Biochemist: How does the starting nanobody sit on its target, the right origin-binding protein?

Target: MMQEEIIHSLTQWINQNLGKQLSIDEVAAKSGYSKWHLQRMFRAVTQQTLGDYIRERRLEMAADALCKTRRPVFDIALQFGYDSQQTFSRVFRRQFDQTPTAYRQAMRSQILRGSSAPRHESARGERHTPLASGIL

Starting nanobody: EVQLVESGGGLVQPGGSLTLSCAASGFTIWLYSMAWYRQAPGKKRELVAGILFFDSTIYDDSVKGRFTISRDNAKNSVYLQMNSLRAEDTAVYYCARFRFSILRPANGVWGQGTLVTVSS

This is the structural model for those sequences.
Amino acid sequence: MMQEEIIHSLTQWINQNLGKQLSIDEVAAKSGYSKWHLQRMFRAVTQQTLGDYIRERRLEMAADALCKTRRPVFDIALQFGYDSQQTFSRVFRRQFDQTPTAYRQAMRSQILRGSSAPRHESARGERHTPLASGIL
Amino acid sequence: EVQLVESGGGLVQPGGSLTLSCAASGFTIWLYSMAWYRQAPGKKRELVAGILFFDSTIYDDSVKGRFTISRDNAKNSVYLQMNSLRAEDTAVYYCARFRFSILRPANGVWGQGTLVTVSS
């Protein structure tokens, strides 16, 4: 499907640009479609609005940062555009059914339970390290 | 209709290898987090590996370095490459789809499972 391929390609670009401000206008400009046509196409393929997609994926990035780093929760909240840890925690809990702190604890316990791999592979704690983490 | 169909299980000797496949239909896998869980007789179903929406991967410590999760969005499929298999890897392996957290089994959509037996 051409429409599905267009939206899939666009989401790949969105996912790579979640670390910066990303407005619907910018996504529309990248896509070459008007905002109205883009929103219609996007909803048809993904069953959600473009805005909801971006918000949910930013929270997924924040979740990844919680797991891979020891950065304070407040700093992660600020990075993803929240002006308080309280607001971030409320939104995060709505999506993940856990507070950011509890999620971090649970994911680290799962990943590092009985583990010889150090919790702070933190020097390389990106989700996308060279071959070792993506392949293994 | 949403379906996940696992295949590739079987009997293998210790130290051997298997590749499990999970074919998804009724939804596109690139919109979700995907995971492999396993359940040994008499035990709870436990997370083995997960692949998140931007290809970040997570492994249970007991399989890290031996198992590799991957996905092919064009084939709408998820894979688990299992190397250096041990007797304790014997279990039914389940593919699952998760909207957000892969740590919440109750929130998953599950396949039927494929049996892996590691035995001499």

Structural biologist: Every structure and outcome here is computed, not measured. Numbering runs sequentially along each chain, without an antibody scheme. In CDR1, binder W30 rests against target H8, T11 and V45, and the L31 backbone hydrogen-bonds to target R57. In CDR2, F53 and F54 lie against the target helix around E60, while S56 hydrogen-bonds to target D64 and K68. CDR3 puts F100 against target E56, Q95 and F96, and the framework reaches the target stretch from Q110 to S115. This is our reference until a better design replaces it.

Biochemist: Would F54H in the binder help or hurt the interaction?

Structural biologist: Neither, really, by the prediction, so the reference stays. F54 lies against target E60 and M61. Histidine keeps M61 and trades E60 for a hydrogen bond to D64. Elsewhere, the binder's T57 backbone gains a bond to target K68, while binder R104 loses target D97 and Q98. The gains and losses may cancel.

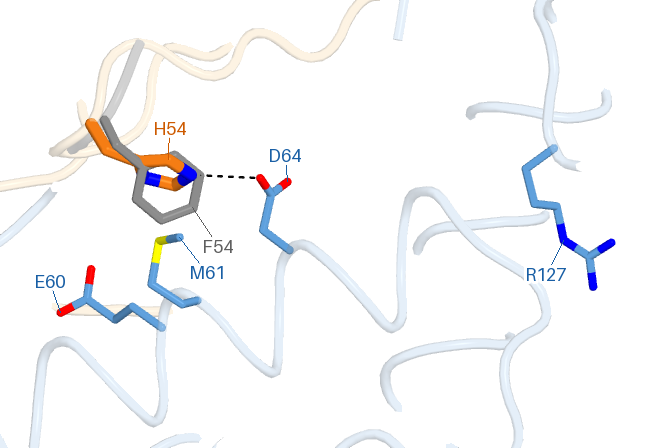
F54H beside target E60, M61 and D64, with the old side chain gray, the new one orange and target residues blue. Each close-up shows one of several predicted models, with close polar atoms joined by dashes; the text follows the consensus of the predictions, so the two can differ.

Biochemist: Would R104K in CDR3 be a step backward?

Structural biologist: No, the prediction is more like standing still, and R104 stays. Arginine hydrogen-bonds to the backbone of target D97 and touches Q98. Lysine meets both loop residues without that bond, and the pose shifts, costing some framework contact. Keeping a long, positive side chain near the aspartate may be enough.

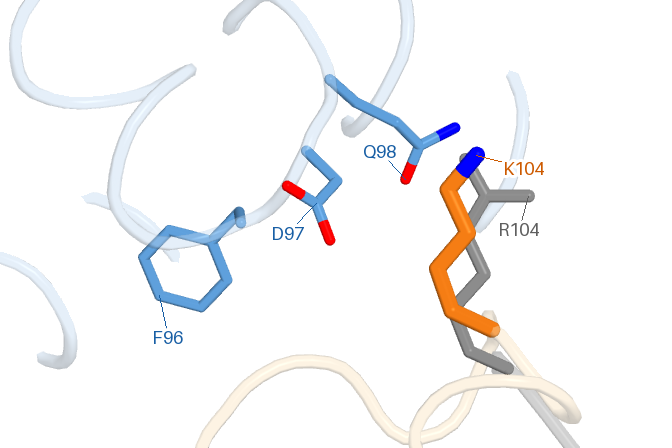
R104K beside target F96, D97 and Q98.

Biochemist: Can I order T57Y/F100T without worrying about losing binding?

Structural biologist: Yes, binding is predicted to improve, and this becomes the reference. In CDR2, position 57 goes from grazing target G134 to grazing S115. In CDR3, threonine keeps target Q95 but gives up E56 and F96. The binder resettles, bringing its I58 against target Q110 and losing the hydrogen bond from its D61 to target S115. This design alone cannot tell us which change helps.

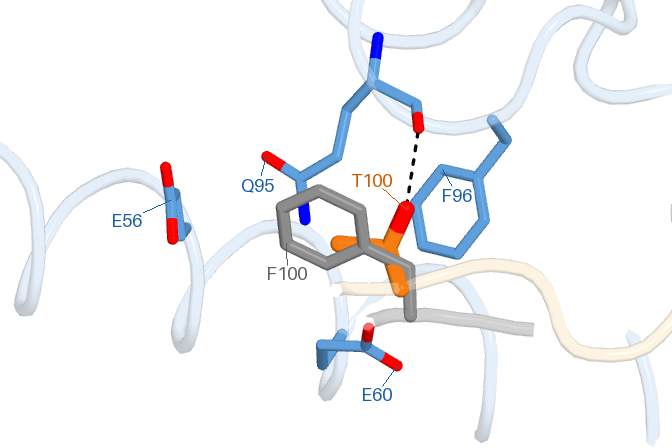
F100T beside target E56, E60, Q95 and F96.

Biochemist: If we then make Y57H/T100Q, do we lose affinity?

Structural biologist: Yes, predicted affinity falls sharply, so neither change is kept. Histidine has no consistent target contact where tyrosine brushed S115, and glutamine meets target Q95 just as threonine did. The pose moves, and binder R99 gains contact with target E56. These small differences do not explain so large a drop.

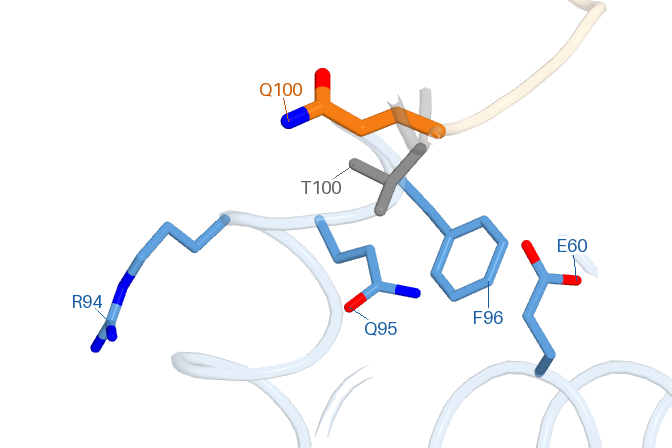
T100Q beside target E60, R94, Q95 and F96.

Biochemist: Would Y57T alone help or hurt?

Structural biologist: Hurt, and badly, in the prediction, so Y57 stays. Threonine loses the faint touch on target S115, and the pose shifts. Since T100 is still present, this points to tyrosine as the source of the earlier gain. Its contacts do not explain why; perhaps it supports the shape of CDR2.

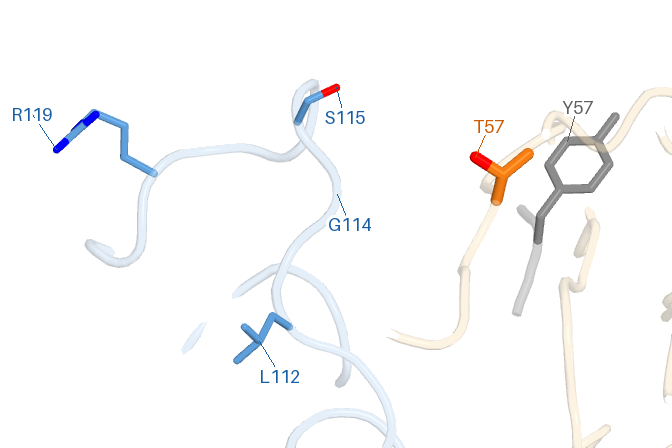
Y57T near target L112, G114, S115 and R119.

Biochemist: Would F54V be a step backward?

Structural biologist: Yes, modelled binding worsens greatly, and F54 stays. In this reference, the ring spans target N15, L18, E60 and M61. Valine only skims M61, though binder F53 picks up target N15 as the pose adjusts. A short, branched side chain probably cannot reach across this patch, hydrophobic as it is.

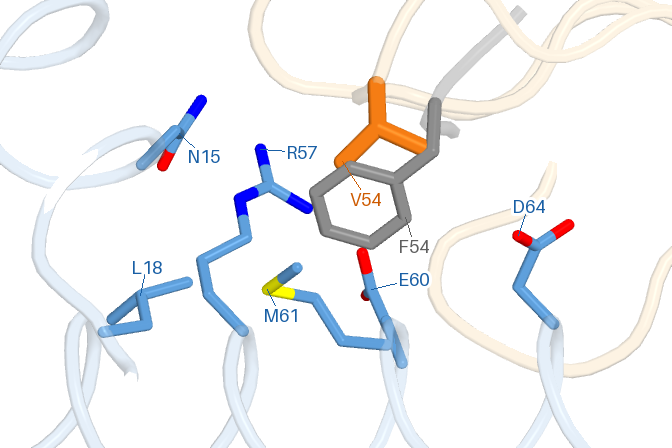
F54V among target N15, L18, E60 and M61.

Biochemist: Can I order F54Y without risking binding?

Structural biologist: No, binding is expected to drop steeply, so the reference stands. Tyrosine keeps target M61 and hydrogen-bonds to D64, but leaves N15, L18 and E60. The binder shifts, and its N107 loses a hydrogen bond to target D97. The hydroxyl may draw the ring toward a polar partner at the expense of broader packing.

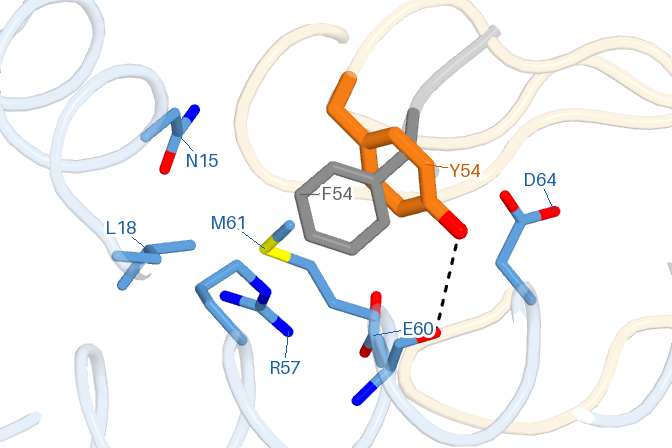
F54Y among target N15, L18, E60, M61 and D64.

Biochemist: If we make T100F, restoring the phenylalanine, do we lose affinity?

Structural biologist: No, we gain predicted affinity, and this is the new reference. Threonine reached only target Q95, whereas the ring, in a shifted pose, meets E56, E60, Q95 and F96. It plausibly suits both the aromatic F96 and the carbon stems of the glutamates. The earlier pair therefore seems to have improved despite F100T. Only T57Y now separates us from the start.

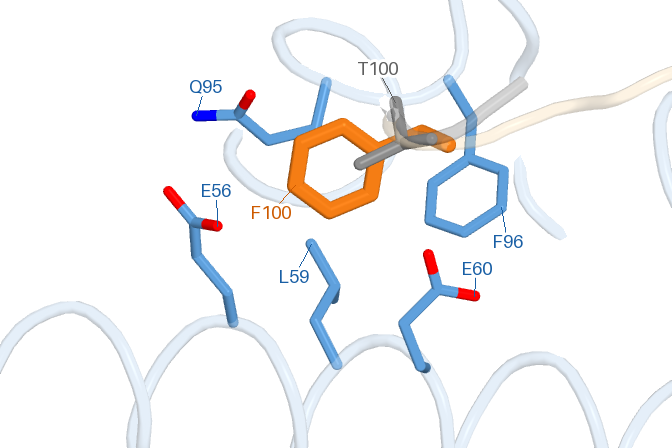
T100F among target E56, E60, Q95 and F96.

Biochemist: Would F54H help or hurt on this reference?

Structural biologist: It is predicted to hurt a great deal, so F54 remains. Phenylalanine now contacts target N15, L18, E60, M61 and D64, and histidine retains only M61. As the pose moves, binder F53 gains target N15 and M61, but binder F100 loses target E60. The same change was neutral at the start, perhaps because F54 was less extensively engaged there and had less to lose. Tolerance in one background need not carry into another.

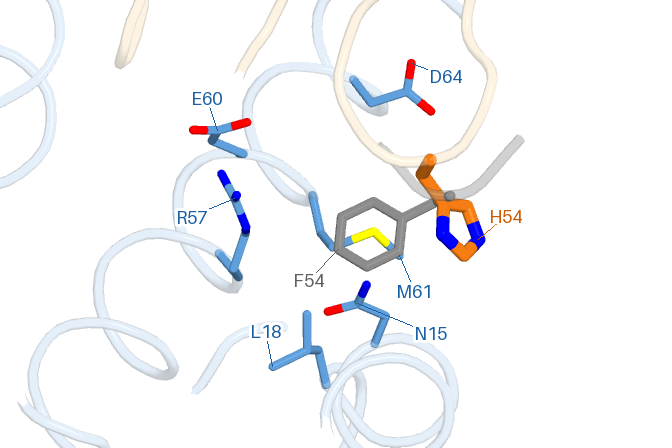
F54H among target N15, L18, E60, M61 and D64.

Biochemist: Would Y59F in CDR2 be a step backward?

Structural biologist: No, computed binding stays about level, and the reference is unchanged. Tyrosine makes no lasting contact with the target, and phenylalanine, with a shift in pose, only brushes target Q110 and L112. The hydroxyl appears to matter little at this edge of the interface.

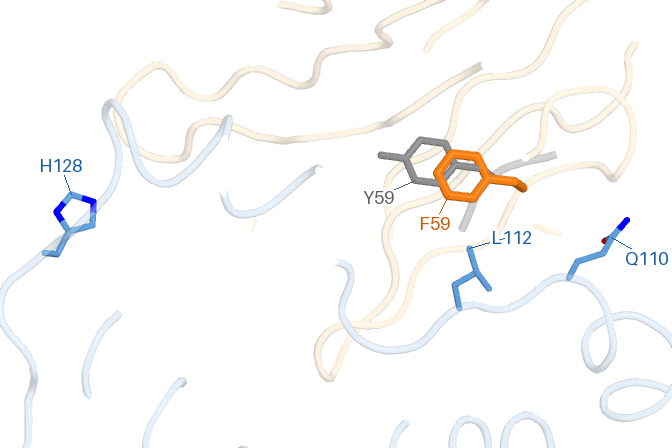
Y59F near target Q110, L112 and H128.

Biochemist: Can I order W30Y without worrying about binding?

Structural biologist: Yes, binding is expected to hold steady, though W30 stays in the reference. Tryptophan lies against H8 and T11 on the target's first helix, and tyrosine keeps only H8. The binder shifts, and its F54 backbone gains a hydrogen bond to target K68. A smaller aromatic may suffice, or the new bond may compensate.

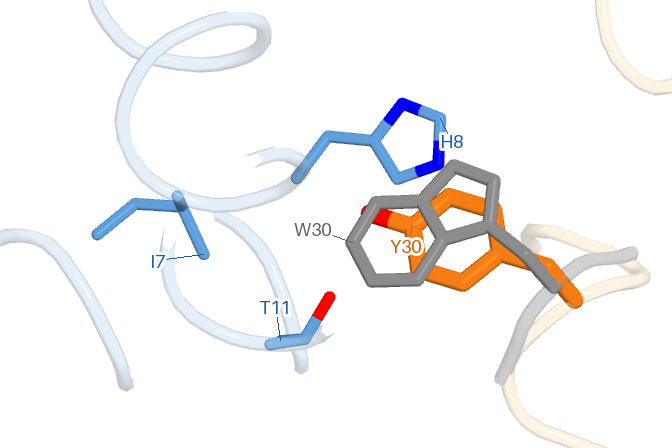
W30Y beside target I7, H8 and T11.

Biochemist: If we make L52I in CDR2, do we lose affinity?

Structural biologist: Yes, modelled affinity falls a long way, so L52 stays. Either side chain only grazes target M107, but the surroundings rearrange. Binder L31 loses its backbone bond to target R57, binder F53 also leaves R57, and binder F54 leaves target D64. New contacts, including a salt bridge from binder R104 to target D97, apparently do not compensate. Isoleucine branches closer to the backbone, which may reshape the loop.

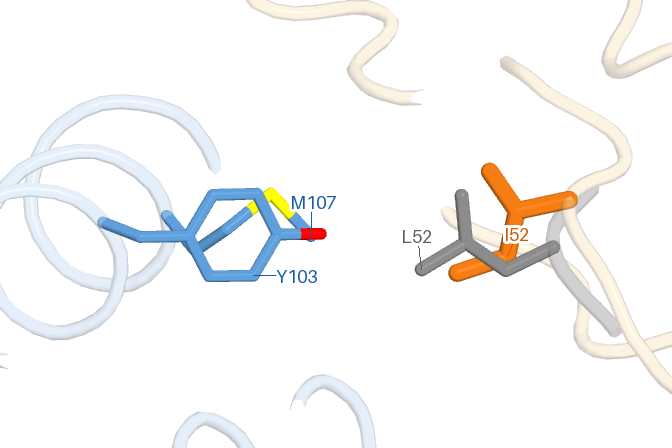
L52I near target Y103 and M107.

Biochemist: Would L103Y in CDR3 help or hurt?

Structural biologist: Hurt, with a large predicted loss, so leucine is kept. It sits against A106 and M107 on a target helix. Tyrosine holds only M107, and in the altered pose binder F54 loses target D64. The longer, rigid ring may fit this spot poorly and displace the binder.

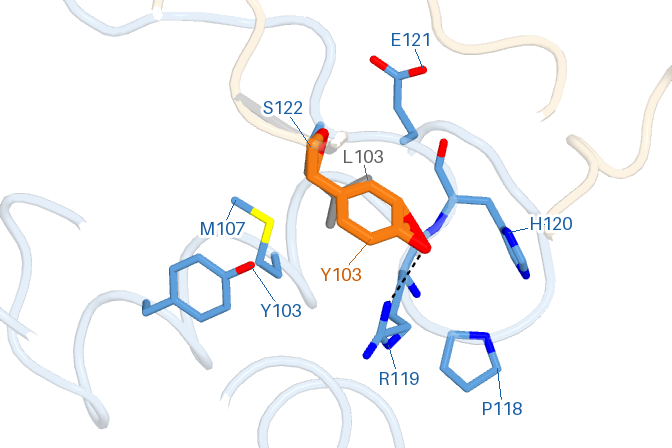
L103Y near target Y103, M107, P118 and H120, with the old binder laid onto the new pose.

Biochemist: Would W30R/L31P be a step backward?

Structural biologist: Yes, predicted binding is far worse, and both changes are dropped. In the reference, W30 meets target H8 and T11, while L31 touches target T46 and bonds through its backbone to R57. The variant cannot be placed reliably, so its contacts are unknown. Arginine replaces a broad ring with a charge, and proline constrains the backbone and removes its amide hydrogen. Either or both could be responsible.

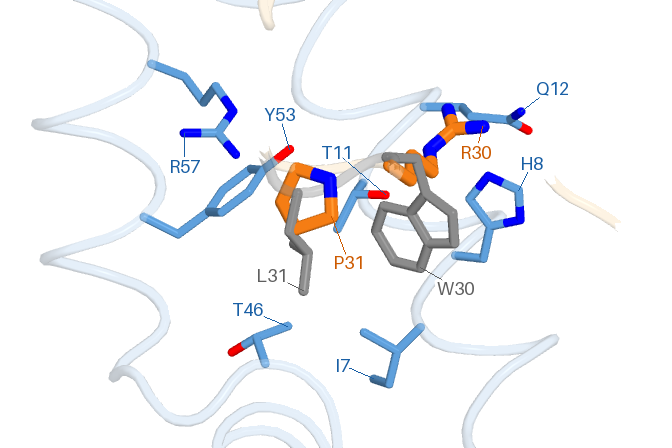
W30R/L31P near target H8, T11, T46 and R57, with the variant laid onto the earlier design's pose.

Biochemist: Can I order T28L without fear of losing binding?

Structural biologist: Yes, predicted binding improves, and this becomes the reference. Threonine at this CDR1 position has no stable target contact, whereas leucine reaches E4 on the target's first helix. The pose adjusts, and the binder's F54 backbone gains a hydrogen bond to target K68. That bond also appeared with the neutral W30Y, so the added packing may be the more useful part.

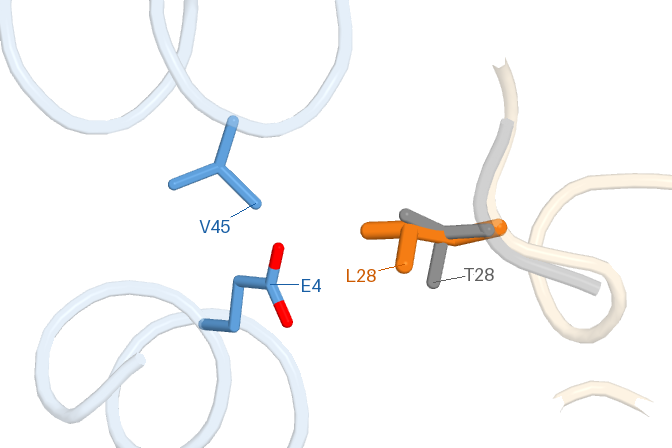
T28L near target E4 and V45.

Biochemist: If we make S56H in CDR2, do we lose affinity?

Structural biologist: No, affinity is kept in the prediction, but without a gain S56 stays. Serine hydrogen-bonds to target D64 and K68. Histidine instead rests against target C67 and K68 in a shifted pose, so added surface contact may offset the lost bonds.

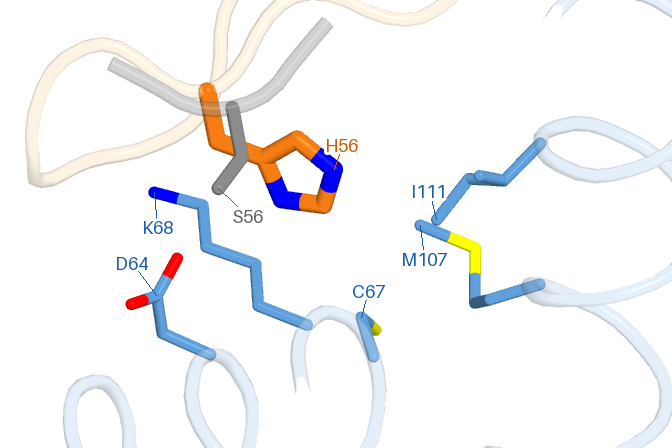
S56H beside target D64, C67 and K68.

Biochemist: Which design comes out best overall?

Structural biologist: The one carrying T28L/T57Y. It is predicted to bind far better than the start, with a confidently modelled interface.

Its sequence: EVQLVESGGGLVQPGGSLTLSCAASGFLIWLYSMAWYRQAPGKKRELVAGILFFDSYIYDDSVKGRFTISRDNAKNSVYLQMNSLRAEDTAVYYCARFRFSILRPANGVWGQGTLVTVSS

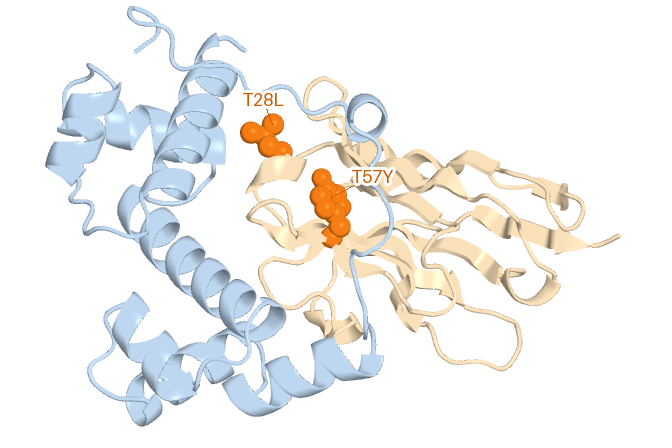
The whole final complex, with the target pale blue, the binder pale orange and the T28L/T57Y side chains as orange spheres.

Biochemist: So what does this target want from a binder?

Structural biologist: The predictions favor hydrophobic side chains laid along its helices, with polar bonds around them. Phenylalanine is preferred at binder position 54, against target N15, L18, E60, M61 and D64, and at 100, against target E56, E60, Q95 and F96. Leucine suits 28, by target E4, and 103, by target M107, while either tryptophan or tyrosine serves at 30. Tyrosine at 57 and leucine at 52 are favored despite scant direct contact.

In the best design, the binder's L31 backbone bonds to target R57, its R99 forms a salt bridge with target E56, and its R104 and N107 bond to target D97. There is some latitude, since S56H, Y59F and R104K are each tolerated.

The predictions argue against smaller or more polar residues at 54 once Y57 is present, threonine at 57 or 100, isoleucine at 52, tyrosine at 103, and the pairs Y57H/T100Q and W30R/L31P. They also suggest that a new hydrogen bond or salt bridge is no assurance of a gain when it comes with lost packing.